# Stepwise mutation of a minibinder against an ABC transporter ATPase

The target was an ABC transporter ATPase from a Gemmatimonadota bacterium, possibly a single domain of it: MPMVPFESLPDESRLWVFAVERTLEGGDQETFLGFVDQFLETWAAHGVPLICGRDFRRGRFLLVAVDEASVPPSGCSIDAMVGVLKDQERRLGMQILDNTPVWFVAAGEVQRTSRPEFSRLAEEGAVGPETVVFDNTVTRLKDARTGRWEGPARRSWHQRVFFKHSGAAQDGTSHP

The starting design was a 63-residue minibinder: GEEELLRLVLEYIYFGNEAEDRIQELMEEDDELADRIIELILDLNADFRQYVSEAEAAAEAAQ

Predicted structure:
């Protein structure tokens, strides 16, 4: 069986993070994840089942992971995953594969904005190096487990792009 | 040069683990390079729909 519990996957698993444009809850979330799970149950590289799993966090972030030390995904495997997500974009009428937004927490809620608008918020002091952000460019499951995906902006690329000269200490070499 | 950096960043984005240490090392050594690496990461992740073909080409070129 290719799908395994997400928590059982090794830290070095390959990770992709996709953000749904609008929050999914209840039945819509169940339906979306049902389609994702249907795909993952048959997901393979060169006919060999991938050892994979997924998680869905804050009603917005689909995390898909593969134990690539077992069976590495192929280009065709990745194309198939993208194809399923394109189908979901059409079904739901929203973006899932657009990674241009900046995702962060304000007032306890996940927010989505553009880079220019996030920069304006930073200039106003409405966001700062301690603002929780989501670095959807991370590539390893351990990133989601150690605060490199979800965490303070100063520990991500956001520090260099938005806060490099804000008087923040030279405490953080940003990780991509 | 720039071609080598692009190749490394694509390897990081699509294949992950082997390129991460090298990218971290480069970013710690040179601020202008770190800014360029982040720009490439953000640009190449902007629309995931087309990246598989680019990553495969970059991986072949790195061999």
């Amino acid at each position: 069986m290719p799908m395994v519990p997400f928590e059982s996957l090794p830290d070095e698993s390959r990770l992709w993070v996709f953000a749904v444009e609008r929050t999914l809850e209840g039945g819509d979330q169940e339906t979306f994840l049902g389609f994702v799970d249907q795909f993952l149950e048959t997901w393979a590289a060169h006919g060999v089942p991938l050892i994979c799993g997924r998680d869905f966090r804050r009603g917005r972030f689909l995390l898909v992971a593969v134990d690539e030390a077992s069976v590495p995904p192929s280009g065709c495997s990745i194309d198939a995953m993208v194809g399923v997500l394109k189908d979901q974009e059409r079904r739901l009428g929203m973006q899932i594969l657009d990674n241009t937004p900046v995702w962060f927490v304000a007032a306890g809620e996940v927010q989505r904005t553009s880079r220019p608008e996030f920069s304006r918020l930073a200039e106003e002091g409405a966001v700062g190096p301690e603002t929780v952000v989501f670095d959807n460019t991370v590539t390893r499951l351990k990133d989601a487990r150690t605060g490199r995906w979800e965490g303070p902006a100063r520990r991500s690329w956001h520090q260099r792009v938005f806060f490099k000269h804000s008087g923040a200490a030279q405490d953080g070499t940003s990780h991509p | 040069g720039e071609e080598e950096l692009l190749r490394l960043v694509l390897e990081y984005i699509y294949f992950g683990n082997e390129a991460e240490d090298r990218i971290q090392e480069l970013m710690e050594e040179d601020d202008e390079l770190a800014d360029r690496i982040i720009e490439l990461i953000l640009d190449l992740n902007a629309d995931f729909r087309q990246y598989v073909s680019e990553a495969e080409a970059a991986a072949e070129a790195a061999q």

In the starting model, the binder's third helix lay against target Asn99, Arg115, Thr137, Trp157 and Arg160. The following loop set binder Phe48 against a hydrophobic patch formed by target Trp16, Phe18 and Val82, and the fourth helix reached target Ile78. The first two helices met target Arg14, Thr139, Arg140 and the C-terminal tail.

All structures and binding effects here were computational predictions, with no experimental measurement behind them. Each step mutated the best design so far, called the reference, and was compared with it.

Step 1. When E28P and N45M were introduced together, predicted binding became far looser. Binder Glu28, in helix 2, had no lasting target contact, while the backbone of Asn45, in helix 3, hydrogen-bonded to target Asn99. The variant could not be placed reliably on the target. Proline may have disrupted its helix, or methionine may have suited a polar spot poorly, but the effects could not be separated. Both mutations were dropped.

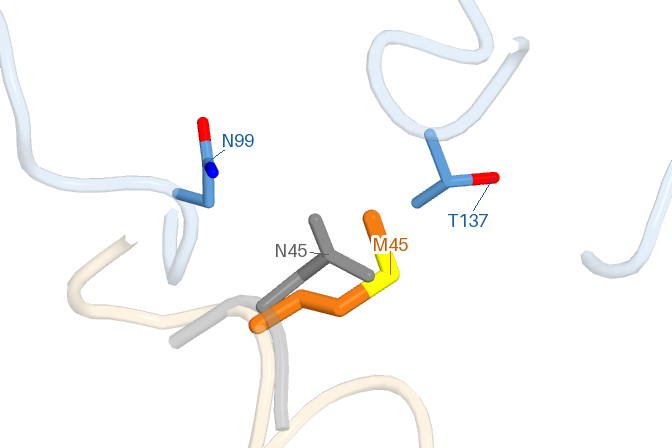
N45M near target Asn99 and Thr137, with the old side chain in gray, the new one in orange and target residues in blue. Throughout, dashed lines are the polar contacts of just the one model drawn; some don't hold up in repeat predictions, and the text doesn't count them.

Step 2. Introduced into helix 1, F15Y was about neutral for predicted binding. The phenylalanine had only grazed target Arg14 and Glu68, and the tyrosine held no steady contact. A backbone hydrogen bond between binder Phe48 and target Leu97 also disappeared, at no evident cost. The added hydroxyl seemed to offer nothing, and Phe15 stayed.

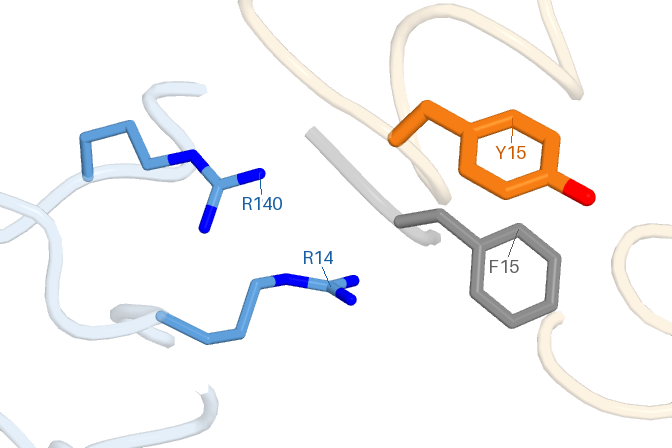
F15Y beside target Arg14 and Arg140.

Step 3. With E28S, computed target engagement was comparable to that of the reference. Neither glutamate nor serine made a persistent contact from this helix 2 position. Binder Tyr12, Ile23 and Met27 lost their packing against target Pro176, which suggested that the tip of the tail contributed little. The mutation was not kept.

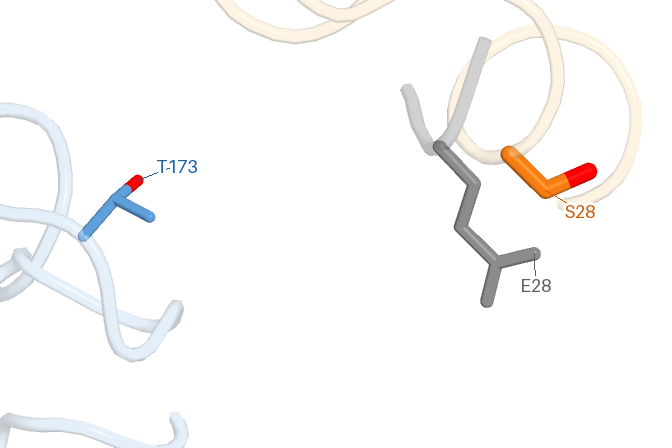
E28S with target Thr173.

Step 4. After I41V, modelled binding remained comparable. In helix 3, isoleucine had rested against target Thr137 and Pro176, whereas valine, one carbon smaller, kept only Thr137. Contact with the tail again appeared dispensable, and the reference was unchanged.

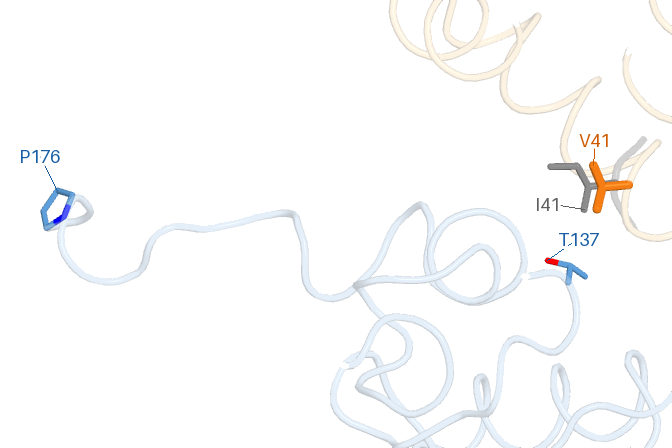
I41V with target Thr137 and Pro176.

Step 5. The binder bearing D31A was predicted to perform like the reference. The helix 3 aspartate had formed a salt bridge with target Arg160, and alanine hydrogen-bonded to that residue through its backbone instead. Binder Asp35, which paired with target Arg160 and Lys164, may have been enough for this basic patch. Asp31 was retained.

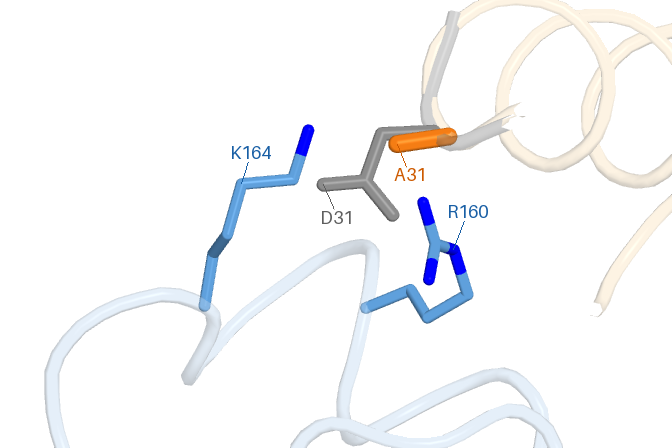
D31A near target Arg160 and Lys164.

Step 6. Predicted affinity for the V52L variant went up. Valine in helix 4 had touched target Ile78, and the longer leucine lay against both Ile78 and Asp79. Elsewhere, the backbone of binder Phe15 gained a hydrogen bond to target Arg14, and binder Asp43 formed a salt bridge with target Arg115. Leucine's reach and greater preference for helices may have seated the binder better. This variant became the reference.

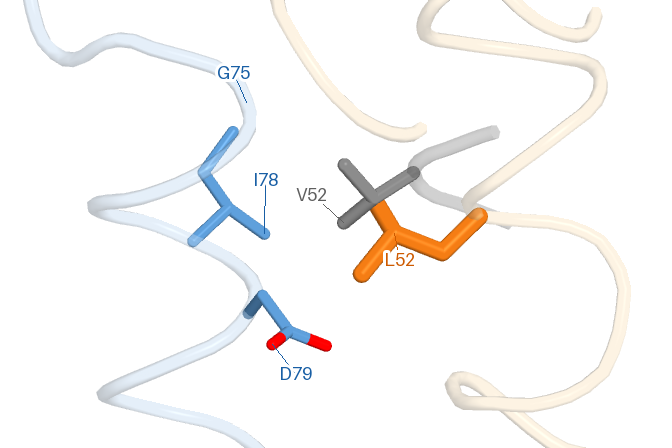
V52L beside target Gly75, Ile78 and Asp79.

Step 7. When A34T was introduced, predicted binding held steady. Alanine in helix 3 had scarcely reached target Arg160, while the larger threonine packed against it. The extra contact brought no clear benefit, so Ala34 stayed.

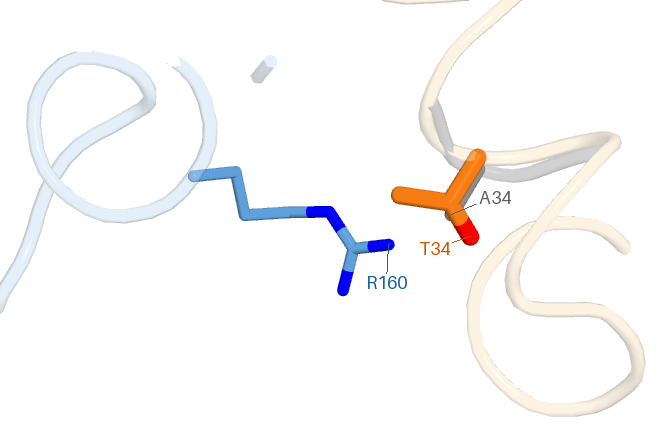
A34T with target Arg160.

Step 8. Placed in the loop after helix 3, D47N was a setback for predicted binding. Aspartate had brushed target Leu97, and asparagine made no regular contact. Binder Leu42 gained a backbone hydrogen bond to target Arg115, and binder Arg49 gained packing against target Leu97, so the contacts did not explain the decline. The negative charge may have mattered in another way, and Asp47 was kept.

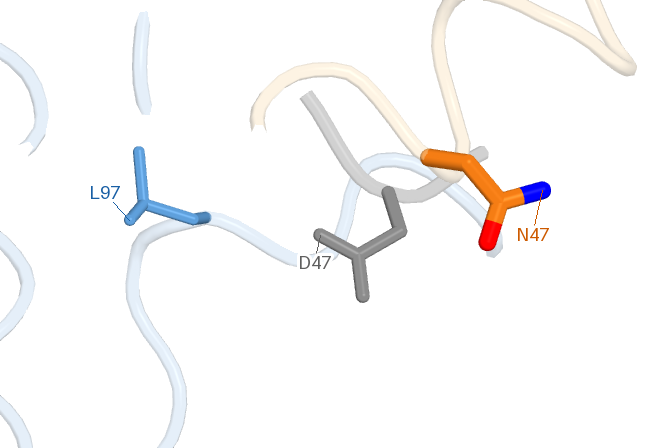
D47N next to target Leu97.

Step 9. With Q24E and R49H together, computed engagement improved over the reference. In helix 2, binder Gln24 had made faint contact with target His175, which glutamate did not maintain. In the loop, binder Arg49 had leaned on target Lys86 and formed a salt bridge with Glu89. Histidine gave up that bridge and lay against target Val82 and Lys86, while binder Tyr14 and Phe15 lost their backbone bonds to target Arg14. The compact ring may have fitted the target helix better, but neither mutation was tested alone. Both were carried forward.

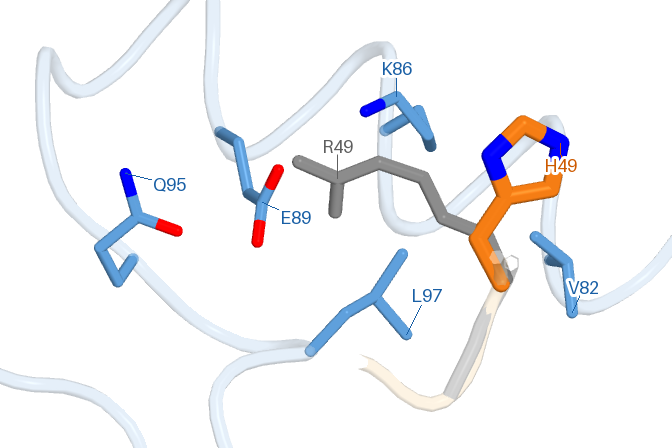
R49H among target Val82, Lys86, Glu89, Gln95 and Leu97.

Step 10. After N45A, modelled binding deteriorated sharply. In the current reference, binder Asn45 hydrogen-bonded to target Asn99 through both backbone and side chain, and alanine kept only the backbone bond. Binder Phe48 also lost its packing and backbone bond with target Leu97, although binder Phe15 regained its bond to target Arg14. The amide probably helped position the end of helix 3 and the adjoining loop. Asn45 stayed.

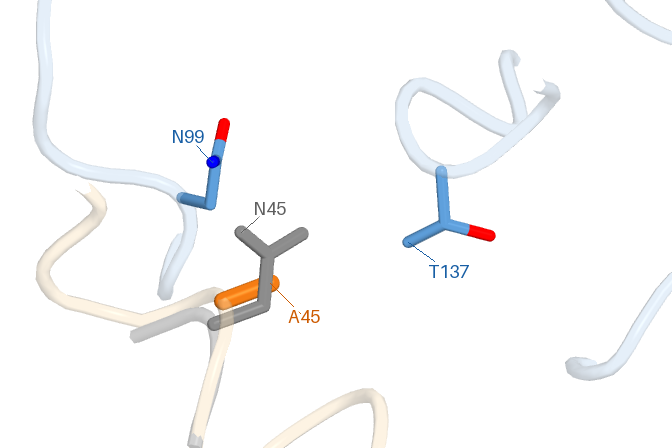
N45A beside target Asn99 and Thr137.

Step 11. The binder bearing Y12W was predicted to underperform the reference by a wide margin. Tyrosine in helix 1 had packed against target Thr139 and hydrogen-bonded to the backbone of Thr137. Tryptophan, lacking the hydroxyl, kept only the packing. Binder Phe15 also lost contact with target Gly75 and Ile78, and binder Glu20 lost its hydrogen bond to target Thr139. Gains elsewhere with target Arg14 and Thr137 did not compensate. The bulkier ring may have displaced its neighbours, and it was discarded.

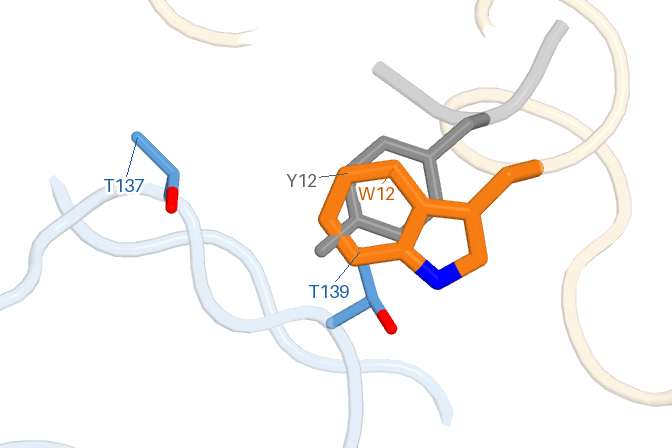
Y12W with target Thr137 and Thr139.

Step 12. Predicted affinity for the L52V variant went down steeply. The restored valine still touched target Ile78 and Asp79, as leucine had. However, target Asn99 lost its hydrogen bonds to the side chain of binder Asn45 and the backbone of binder Ala46, and target Leu97 lost its backbone bond to binder Phe48. Leucine therefore seemed to support the fit beyond its own contacts, in line with step 6, and it was retained.

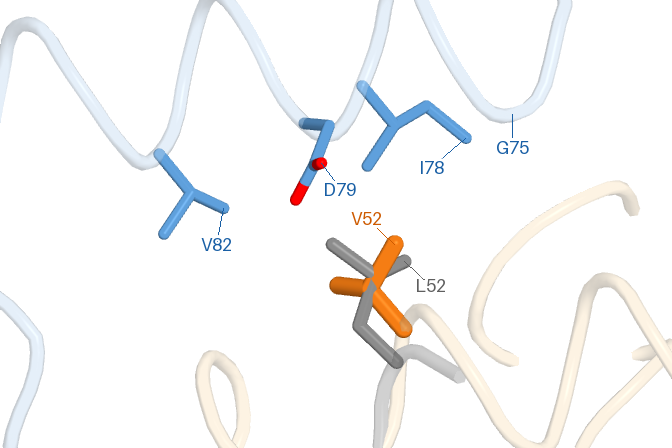
L52V near target Gly75, Ile78, Asp79 and Val82.

Step 13. When N45A and L52I were combined, predicted binding became much looser. Binder Asn45 had bonded to target Asn99, and binder Leu52 had rested on target Ile78 and Asp79, but the variant gave no trustworthy bound arrangement. Because N45A alone had already been very costly, this step could not show whether isoleucine was tolerated. Neither mutation was kept.

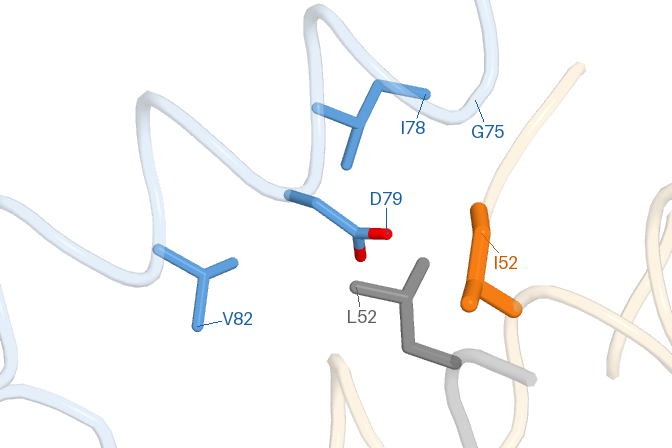
L52I near target Gly75, Ile78, Asp79 and Val82.

Step 14. Introduced into helix 3, N45Y was a major setback for predicted binding. Tyrosine kept the backbone bond to target Asn99, packed against Asn99, Asn136 and Thr137, and hydrogen-bonded to the backbone of Asn136. Yet, as with alanine, the side-chain bond to target Asn99 was gone, and binder Phe48 lost its hold on target Leu97. Broader contact apparently could not replace the fit of the small amide, so the reference stood.

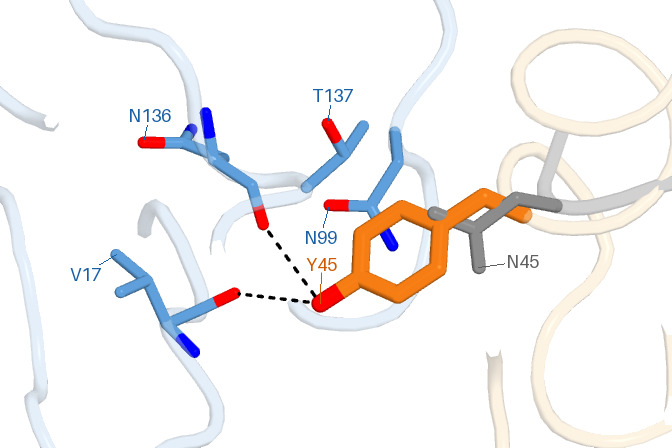
N45Y among target Val17, Asn99, Asn136 and Thr137.

Step 15. With E56K, computed engagement improved relative to the reference. Glutamate in helix 4 had touched target Gly75 while holding its negative charge close to Asp79. Lysine packed against both residues and formed a salt bridge with Asp79. Turning a repulsion into an attraction was the likely cause of the gain, and this variant became the reference.

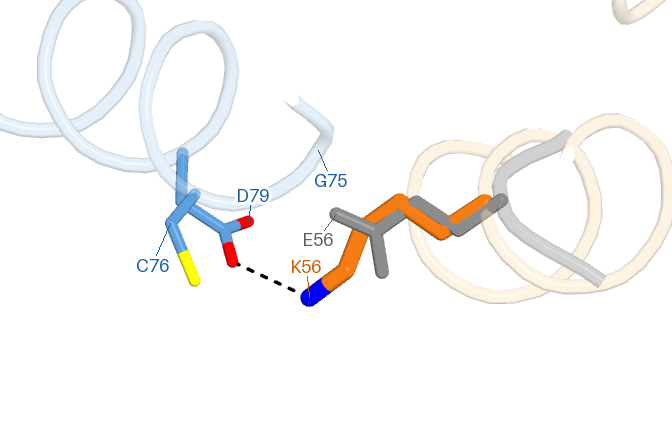
E56K beside target Gly75, Cys76 and Asp79.

Step 16. After N17S, modelled binding deteriorated. Asparagine in helix 2 had only skimmed target Glu68 and Arg140, whereas serine formed a hydrogen bond to Glu68. These contacts left the loss unexplained, and Asn17 stayed.

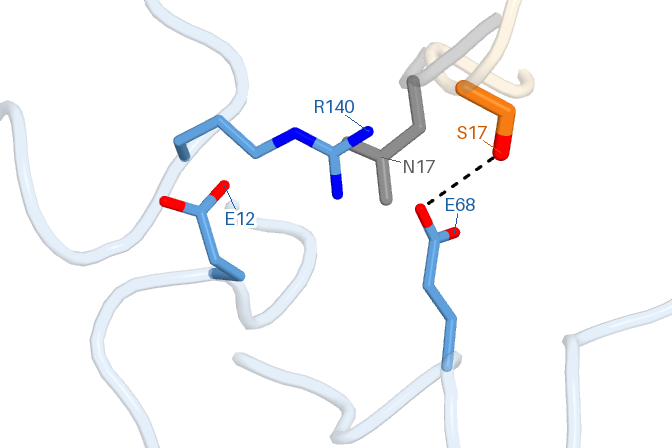
N17S with target Glu12, Glu68 and Arg140.

The best design came from step 15 and carried Q24E, R49H, V52L and E56K. It had a confidently modelled interface and was predicted to bind far better than the starting design.

Its sequence was: GEEELLRLVLEYIYFGNEAEDRIEELMEEDDELADRIIELILDLNADFHQYLSEAKAAAEAAQ

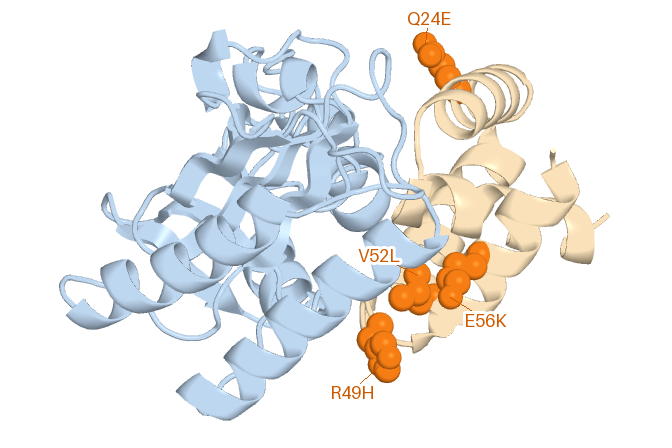
The final complex, with the target in pale blue, the binder in pale orange and the side chains that differ from the start as orange spheres.

At the centre of the interface, the predictions favored asparagine at binder position 45, bonded to target Asn99. Beside it, binder Ala46 and Phe48 made backbone bonds to target Asn99 and Leu97. The ring of binder Phe48 covered target Trp16, Phe18 and Val82, and binder Ile38 and Leu42 lay against target Trp157, although these hydrophobic side chains were never varied. Acidic binder residues 31 and 35 faced target Arg160 and Lys164, but the charge at 31 appeared optional.

Along the target helix from Gly75 to Lys86, the predictions favored binder Leu52 for packing and a positive Lys56 opposite target Asp79. Binder His49 was also favored, though tested only alongside Glu24. Elsewhere, they favored keeping binder Tyr12, Asn17 and Asp47. The changes to avoid were tryptophan at 12, serine at 17, asparagine at 47, valine at 52 and the replacements tried at 45, even where the new side chain added contacts.